The target is an alpha/beta hydrolase from Pseudomonadota, possibly a single domain of a larger protein. Its site is a patch of helices, loops and strands in the first half of the chain, and the binder is a nanobody of 118 residues. All structures and outcomes here are computed predictions from a structural model, and none has been verified by measurement.

Target sequence: MHFYKLLILVLAVAVSSARAELPDYQAFTAQGTHLLLWVSSERGRAEPEVQAAQKLATQGVEVWSLDPLYAYFLPQLSRSMDAISQQDMADWLRSALASGKRVSVLAVSRAAVPVLRAAALLEPAQRRQIGVVLMYPNLYTVAEPLAAPDYLDLGPLKGLRVRILQPRRSAATPWLPGLVEHLKVYGATVESVVLENVREGYWARETPTEFEIAEGRRMDGLLLREMKALGQK

Starting nanobody: EVQLQASGGGLVQPGGSLRLSCAASGITVSDYIMSWYRQAPGKQREVVATIIRDGATVYQDSVEGRFTISRDMAKNTVYLQMNSLKPEDTAVYFCNAKKFLASGAGYWGQGTQVTVSS

A model of the two together, with the target as the first chain:
Amino acid sequence: MHFYKLLILVLAVAVSSARAELPDYQAFTAQGTHLLLWVSSERGRAEPEVQAAQKLATQGVEVWSLDPLYAYFLPQLSRSMDAISQQDMADWLRSALASGKRVSVLAVSRAAVPVLRAAALLEPAQRRQIGVVLMYPNLYTVAEPLAAPDYLDLGPLKGLRVRILQPRRSAATPWLPGLVEHLKVYGATVESVVLENVREGYWARETPTEFEIAEGRRMDGLLLREMKALGQK
Amino acid sequence: EVQLQASGGGLVQPGGSLRLSCAASGITVSDYIMSWYRQAPGKQREVVATIIRDGATVYQDSVEGRFTISRDMAKNTVYLQMNSLKPEDTAVYFCNAKKFLASGAGYWGQGTQVTVSS
């Protein structure tokens, strides 16, 4: 009885310590020609995202995984993303281009803000070398309740190819056409895909559907398809 | 050697003010993400204010409008001005310095106690 109680206490401490030690920035090396920069949402990097990055690396895609709010020691708030240094992020994009690999960037939710603002700081020729996948991007300002959304100002995006992955089961999905047009105003080439039968962050739901669990396990395949689609243009 | 020297804590009545200082050596504060954390008894350490390379600041909701983080480049020092203090602000306050994309938790100062009590 006493031995069993001590074991339970040790296990609880170990689990807590392991989660607190997850790195804010991790590289998953691979020998292929493609590099994916993965910028996690304001909710932090989830374990299924780490697993997907590992699977991509076994398929020859190098992944640089960033939890940006943890990297900045910022509160896990949507508006914390707005404070991330555009210059730091642009420097990071330039270092990815310096690898000589084909660069794609995945930005989840409000991580779209620092990624797009950083892309706007690049020379147009550099922007043409980068493709961006936005997973349910949150580019909205704080607006009046029930009002149509306003969008954050970005910067010039001419030359940037953007693919938006939008879950069907999201309150933001009716506004997808307006978001697409907003990005086009800045000069981006934009395509959107609706992901049927899933909610935002489906890989990390507290009570996921069976379909969401299956789709979460296939994120590597989804991202490979999106990276291929970015490269065709 | 990197050292962060936190000071300025003390006992204050509700509604009062304190200014915490974090004097840095071995780093240049403007090259780092500089943060103030606090830890109340029995609670997890939490970030309350951050100032980054570009000078942008971010605050925890419970302190926004009351606390101000700033830095003085000539003194290589980061400040936390705490106004309208409440009993729930009672904690040990720590400063932290971390470089963007560096692994690990960065550098920590020793704590300074803030106690808000009538």
């Amino acid at each position: 009885m006493h031995f069993y109680k001590l074991l339970i206490l040790v296990l609880a401490v170990a689990v807590s310590s392991a989660r607190a030690e997850l790195p804010d920035y991790q590289a998953f090396t691979a020998q292929g020609t493609h590099l994916l920069l993965w910028v996690s949402s304001e909710r932090g990097r989830a374990e299924p995202e780490v697993q997907a990055a590992q699977k991509l690396a076994t398929q020859g895609v190098e992944v640089w995984s960033l939890d940006p709010l943890y990297a900045y020691f910022l509160p896990q708030l949507s508006r914390s993303m707005d404070a991330i240094s555009q210059q730091d992020m642009a420097d990071w994009l330039r270092s990815a281009l310096a690898s000589g690999k084909r660069v794609s960037v995945l930005a989840v939710s409000r991580a779209a803000v620092p990624v797009l603002r950083a892309a706007a700081l690049l020379e147009p020729a550099q922007r043409r070398q980068i493709g961006v996948v936005l997973m349910y991007p949150n580019l909205y300002t704080v607006a009046e309740p029930l009002a149509a959304p306003d969008y954050l100002d970005l910067g010039p995006l001419k030359g940037l190819r953007v693919r938006i992955l939008q879950p069907r089961r999201s309150a933001a999905t009716p506004w997808l056409p307006g978001l697409v047009e907003h990005l086009k105003v800045y000069g981006a080439t934009v395509e959107s895909v609706v992901l049927e039968n899933v909610r935002e962050g489906y890989w990390a739901r507290e009570t996921p559907t069976e379909f969401e669990i299956a789709e979460g396990r296939r994120m590597d395949g989804l991202l490979l398809r999106e990276m291929k689609a970015l490269g065709q243009k | 050697e990197v050292q962060l020297q936190a000071s300025g804590g003390g006992l204050v009545q509700p509604g009062g003010s304190l200014r915490l200082s974090c004097a840095a050596s071995g780093i240049t504060v403007s090259d780092y993400i500089m943060s103030w954390y606090r830890q109340a008894p029995g609670k997890q350490r939490e970030v309350v204010a951050t100032i980054i390379r570009d000078g942008a600041t971010v605050y925890q909701d419970s302190v926004e409008g009351r606390f101000t983080i700033s830095r003085d480049m000539a003194k290589n020092t980061v400040y936390l001005q705490m106004n309208s203090l409440k009993p729930e602000d009672t904690a040990v306050y720590f400063c932290n310095a971390k470089k963007f994309l560096a692994s690990g938790a960065g550098y920590w100062g020793q704590g300074t106690q803030v106690t808000v009590s009538s």

Numbering is sequential along each chain, rather than by an antibody scheme. The site centers on target residues Tyr72 to Pro75, with Arg79 to Trp92 and the pair Asp24 and Tyr25 nearby. Each variant is compared with the parent, the best design so far, and every swap is in the binder.

## Variant 1: R53S

Binder Arg53, in CDR2, forms salt bridges with target Asp88 and Asp91. With serine in its place, the variant scores below the parent. The model finds no reliable way to dock it, probably because a short, neutral side chain cannot reach or offset those acids.

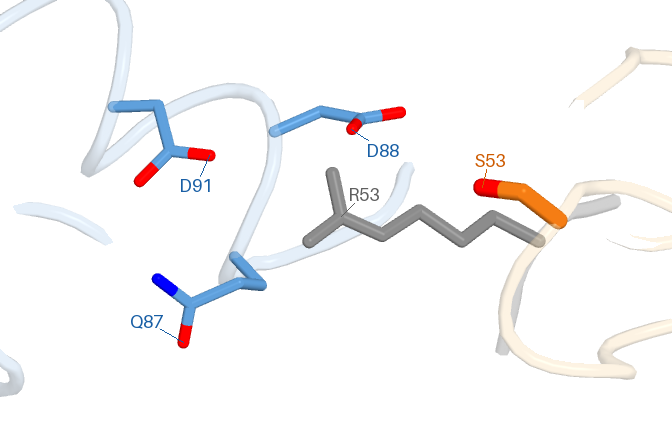
R53S is laid onto the parent's pose near target Gln87, Asp88 and Asp91, with the old side chain gray, the new one orange and target residues blue. Here and below, any dashes link polar atoms that lie close in one sampled model; the text goes by what most predictions agree on, which may be fewer bonds.

## Variant 2: A56N and T57I

Both swaps are in CDR2, where Ala56 rests against target Ala83 and Thr57 has no consistent contact. The pair scores above the parent and is carried forward. Asn56 keeps the packing and adds a hydrogen bond to the backbone of target Ala83, while Ile57 also finds no lasting partner. That bond is a plausible source of the gain, though neither swap is tested alone.

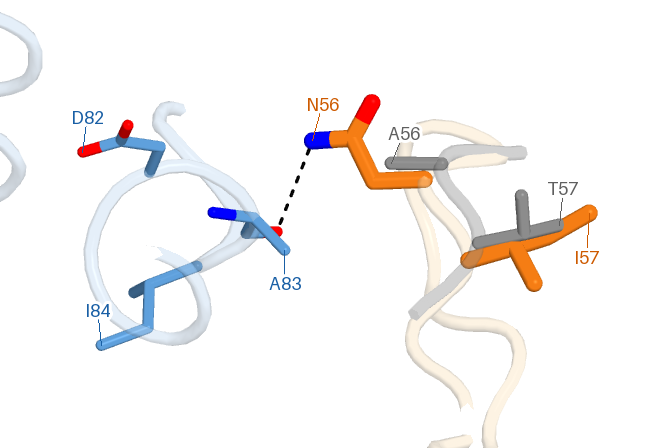
A56N and T57I are shown beside target Asp82, Ala83 and Ile84.

## Variant 3: V58S and K98M

In the parent, CDR2's Val58 lies against target Leu74 and Pro75, and CDR3's Lys98 against target Phe73. The result is far below the parent, with no dependable pose. Serine offers little to a hydrophobic surface, and methionine removes a positive charge near an acidic part of the target. Either could be responsible.

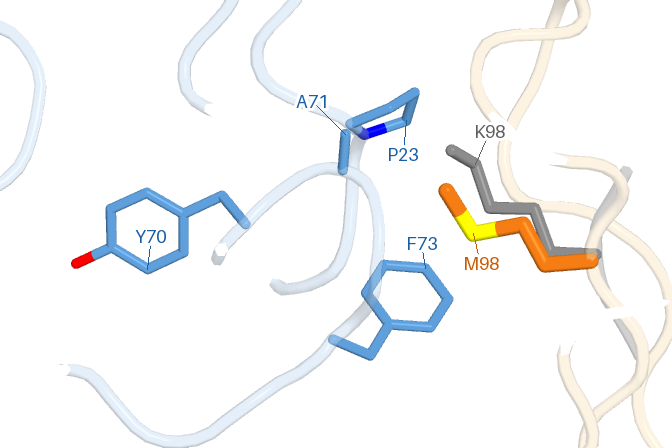
K98M is overlaid on the parent's pose among target Pro23, Tyr70, Ala71 and Phe73.

## Variant 4: N56I and S103P

Binder Asn56 hydrogen-bonds to the backbone of target Ala83, while Ser103 in CDR3 has no regular partner. This variant scores below the parent. Ile56 still touches Ala83 but cannot form the bond, and Pro103 makes no steady contact. Binder Phe100 gains target Ala71, and binder Ile52 loses target Ile84. The lost bond may explain the drop, although proline could also constrain CDR3.

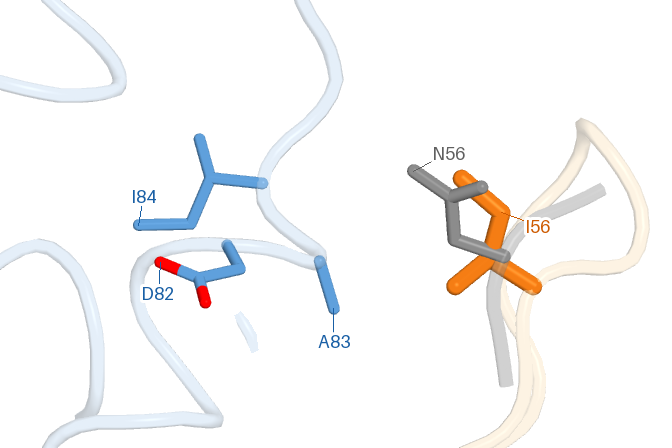
N56I appears next to target Asp82, Ala83 and Ile84.

## Variant 5: I52E and D54E

Ile52 in CDR2 packs against target Tyr72, Ile84 and Ser85. Nearby, binder Asp54 hydrogen-bonds to Ser85 and the backbone of target Gln86. Two glutamates put the variant far below the parent, and its placement is uncertain. Glu52 likely brings charge into a largely nonpolar contact, while Glu54 may be too long to keep aspartate's bonds.

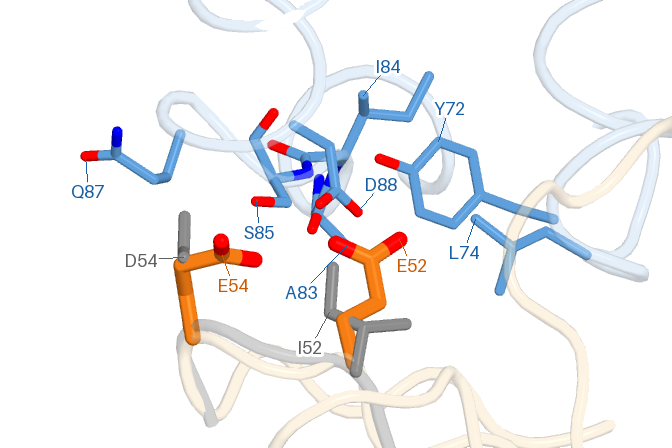
I52E and D54E are laid onto the parent's pose near target Tyr72, Leu74, Ile84, Ser85 and Asp88.

## Variant 6: F100L

CDR3's Phe100 sits against target Tyr72, Asp88 and Met89. Leucine here scores far below the parent and leaves no convincing pose. As the only swap, it suggests that hydrophobicity alone is insufficient: this spot seems to need the size and flat face of the ring.

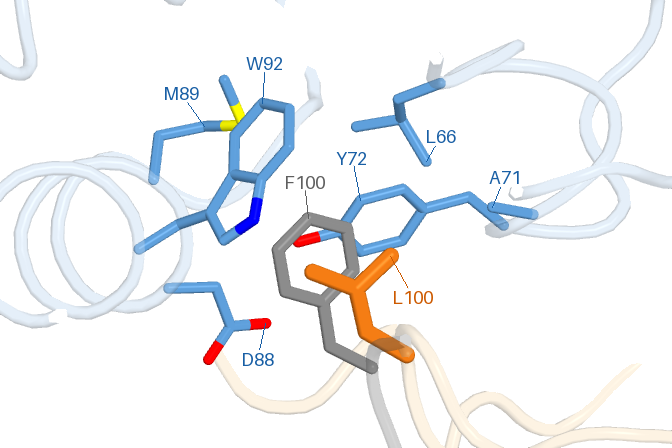
F100L is shown among target Leu66, Ala71, Tyr72, Asp88, Met89 and Trp92.

## Variant 7: D54S and N56S

Binder Asp54 and Asn56 hydrogen-bond along the target's Ala83 to Gln86 stretch. With serine at both, the design lands far below the parent, and the model cannot settle on a complex. Serine is polar but may be too short to make the same bonds. Since the starting design docks with alanine at 56, Asp54 is the likelier loss, though this is not isolated.

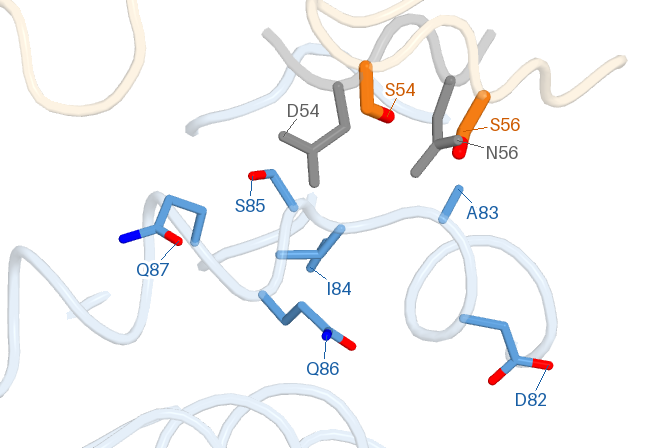
D54S and N56S are drawn along target Asp82 to Gln87.

## Variant 8: T50F and A105W

CDR2's Thr50 hydrogen-bonds to the backbone of target Phe73 and touches target Leu74. Ala105, in CDR3, only grazes Phe73. The variant scores below the parent. In a shifted pose, Phe50 meets target Tyr72, Phe73 and Leu74, Trp105 brushes target Ile8, and binder Val58 loses target Pro75. The extra bulk apparently does not repay the lost hydrogen bond and displaced packing.

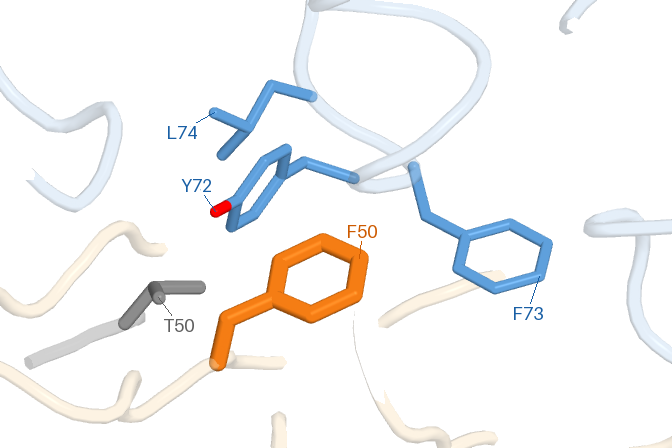
T50F faces target Tyr72, Phe73 and Leu74.

## Variant 9: I33L and L101F

Ile33 in CDR1 touches target Tyr72, and Leu101 in CDR3 lies against target Tyr25 and Trp92. Together the swaps score below the parent. Leu33 keeps Tyr72, while Phe101 keeps Trp92 but trades Tyr25 for target Asp91. The binder moves, gaining contacts with target Leu66, Phe73 and Asp88 but loosening CDR2's packing on target Leu74, Ala83 and Ile84. The ring may fit leucine's niche poorly, though Leu33 could contribute.

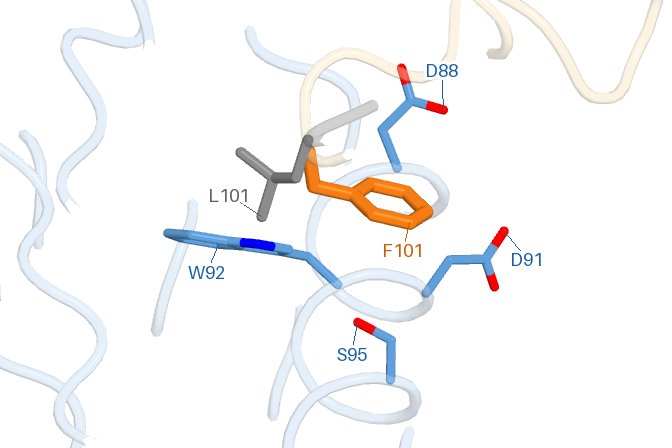
L101F is shown near target Asp88, Asp91, Trp92 and Ser95, with the parent laid onto the new pose.

## Variant 10: I52L

Binder Ile52 contacts target Tyr72, Ile84 and Ser85. Its isomer leucine scores below the parent. Leu52 touches Tyr72 and target Ala83 in a shifted pose. New packing appears on target Ala71, Leu77 and Ser80, but binder Arg53 loses its salt bridge to target Asp91, and binder Asp54 lets go of Ser85. Isoleucine's branching probably helps position these polar neighbors.

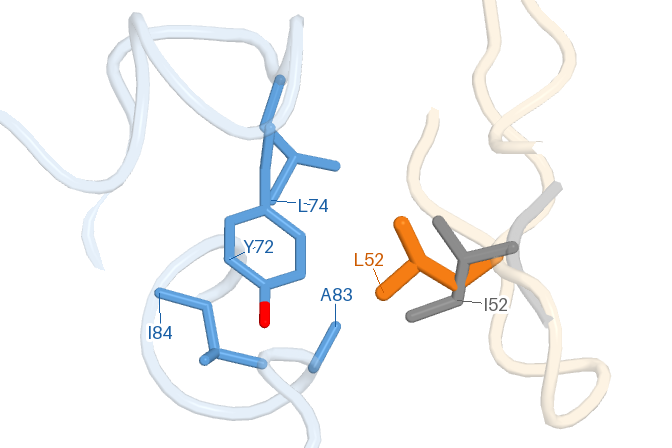
I52L is shown by target Tyr72, Leu74, Ala83 and Ile84, with the parent superposed on the new pose.

## Variant 11: Y59P and L101T

The backbone of CDR2's Tyr59 hydrogen-bonds to target Arg79, and binder Leu101 packs against target Tyr25 and Trp92. This combination falls far below the parent and yields no trustworthy pose. Proline may distort the backbone that meets Arg79, and the smaller, polar threonine may cover the aromatic pair poorly.

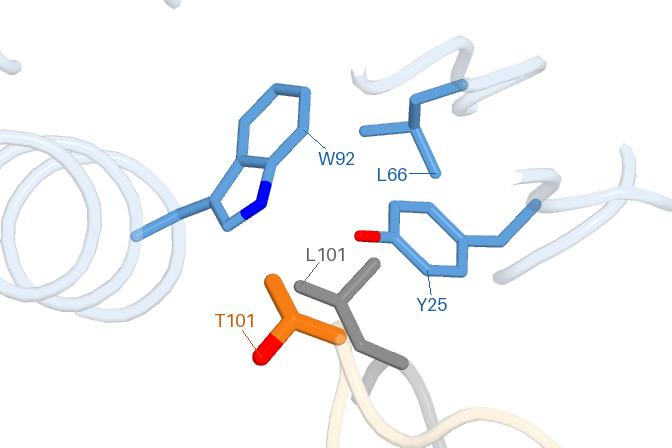
L101T is drawn with target Tyr25, Leu66 and Trp92.

## Variant 12: N96G

Asn96, at the base of CDR3, presses against target Phe73. Removing its side chain gives a variant that scores far above the parent and becomes the new parent. Gly96 hardly touches Phe73, but the pose shifts: binder Val47 and Thr50 now pack against that ring, and Val47 also reaches target Leu74. Binder Ile52 loses target Ile84 and Ser85, and binder Arg53 loses target Asp91. Glycine likely clears a polar obstruction, letting Phe73 settle deeper against the nanobody.

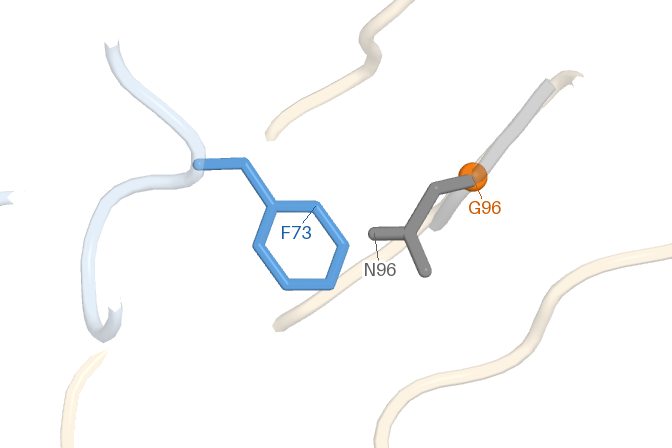
N96G is shown beside target Phe73, with the previous parent laid onto the new pose.

## Variant 13: S35T and L101F

CDR1's Ser35 now touches target Phe73, and binder Leu101 still contacts target Tyr25 and Trp92. The variant scores below the parent. Thr35 keeps Phe73, which binder Trp108 also reaches, but Phe101 leaves both aromatics for target Asp88. Binder Gln60 loses target Leu77. Phenylalanine again seems a poor match at 101, though it is never tried alone.

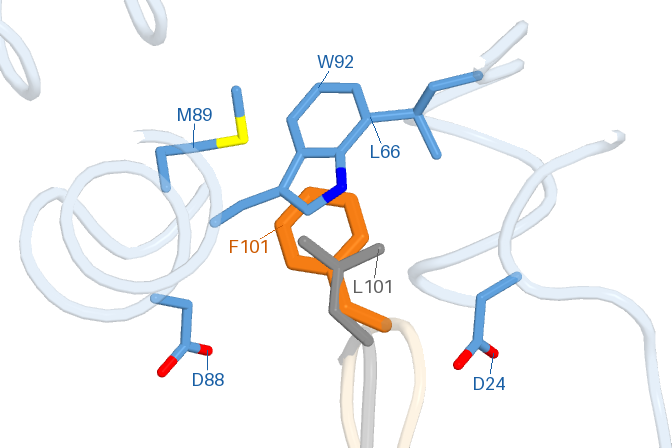
L101F is shown near target Asp24, Asp88, Met89 and Trp92, with the parent overlaid on the new pose.

## Variant 14: S103N and G104Q

Ser103 and Gly104 in CDR3 only skim target Glu21 and Leu22. The variant scores about level with the parent, which stays in place. Asn103 makes a backbone hydrogen bond with target Asp24, and Gln104 brushes Leu22 and Asp24. A bond at this edge may add little because water competes for it.

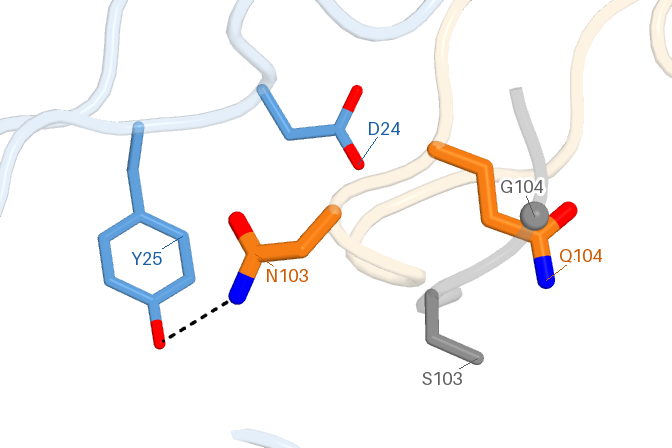
S103N and G104Q appear by target Asp24 and Tyr25, with the parent laid onto the new pose.

## Variant 15: S35L and A102Y

Binder Ser35 sits against target Phe73, while CDR3's Ala102 has only slight contact with target Leu22. These larger side chains score far below the parent. Leu35 still touches Phe73 and Tyr102 reaches target Trp92, but the binder shifts. Its Tyr37, Gln60 and Phe100 lose target Phe73, Leu77 and Ala71, respectively. Leucine may crowd the space around Phe73, or tyrosine may lever the binder away.

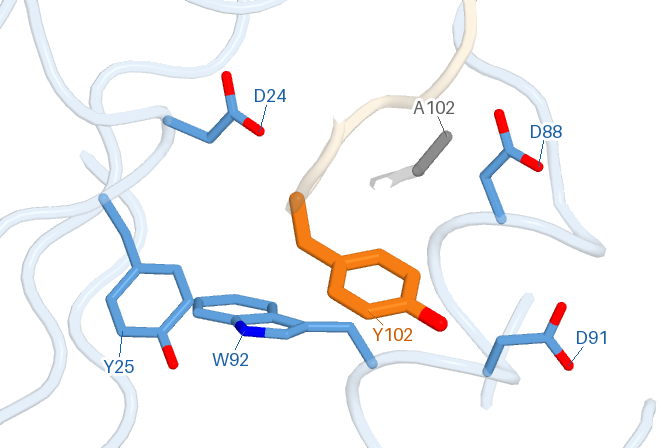
A102Y is shown near target Asp24, Tyr25, Asp88, Asp91 and Trp92, with the parent superposed on the new pose.

## The resulting design

The best design is variant 12, carrying A56N, T57I and N96G. It scores far above the start, and its predicted interface is moderately confident.

Final sequence: EVQLQASGGGLVQPGGSLRLSCAASGITVSDYIMSWYRQAPGKQREVVATIIRDGNIVYQDSVEGRFTISRDMAKNTVYLQMNSLKPEDTAVYFCGAKKFLASGAGYWGQGTQVTVSS

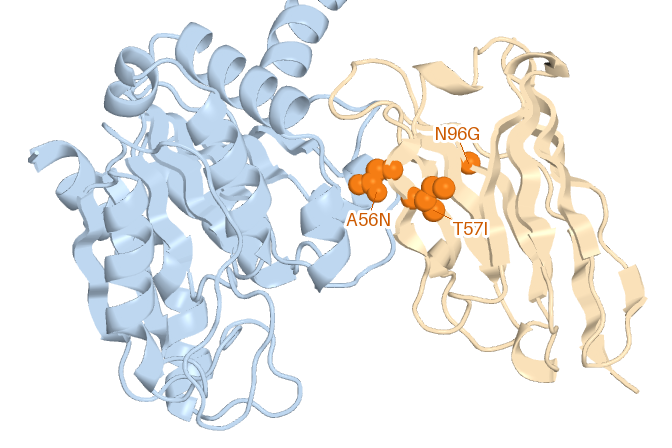
The whole complex is shown with the target pale blue, the binder pale orange and side chains that differ from the start as orange spheres.

## What this target wants

The predictions favor a roomy cradle for target Phe73, lined by binder Ser35, Tyr37, Val47, Thr50 and Lys98, with glycine at 96. Thr50 supplies a hydrogen bond to the target backbone, and Val47 and Val58 cover target Leu74 and Pro75. In CDR3, they favor an aromatic ring at 100 against target Ala71, Tyr72, Asp88 and Met89. Leucine at 101, against target Tyr25 and Trp92, is also preferred, on evidence from paired swaps.

Complementary charges flank this core: binder Asp61 and Glu64 meet target Arg79, as does the backbone of binder Tyr59, and binder Lys98 meets target Asp24. Binder Ile52, Arg53, Asp54 and Asn56 appear useful in the earlier poses, but they are not among the final steady contacts and are not retested after N96G.

The predictions argue against leucine at 100 and, less directly, against added bulk at 35 or 50, phenylalanine or threonine at 101, and proline at 59. Here, making room for the target's ring does more than adding large side chains.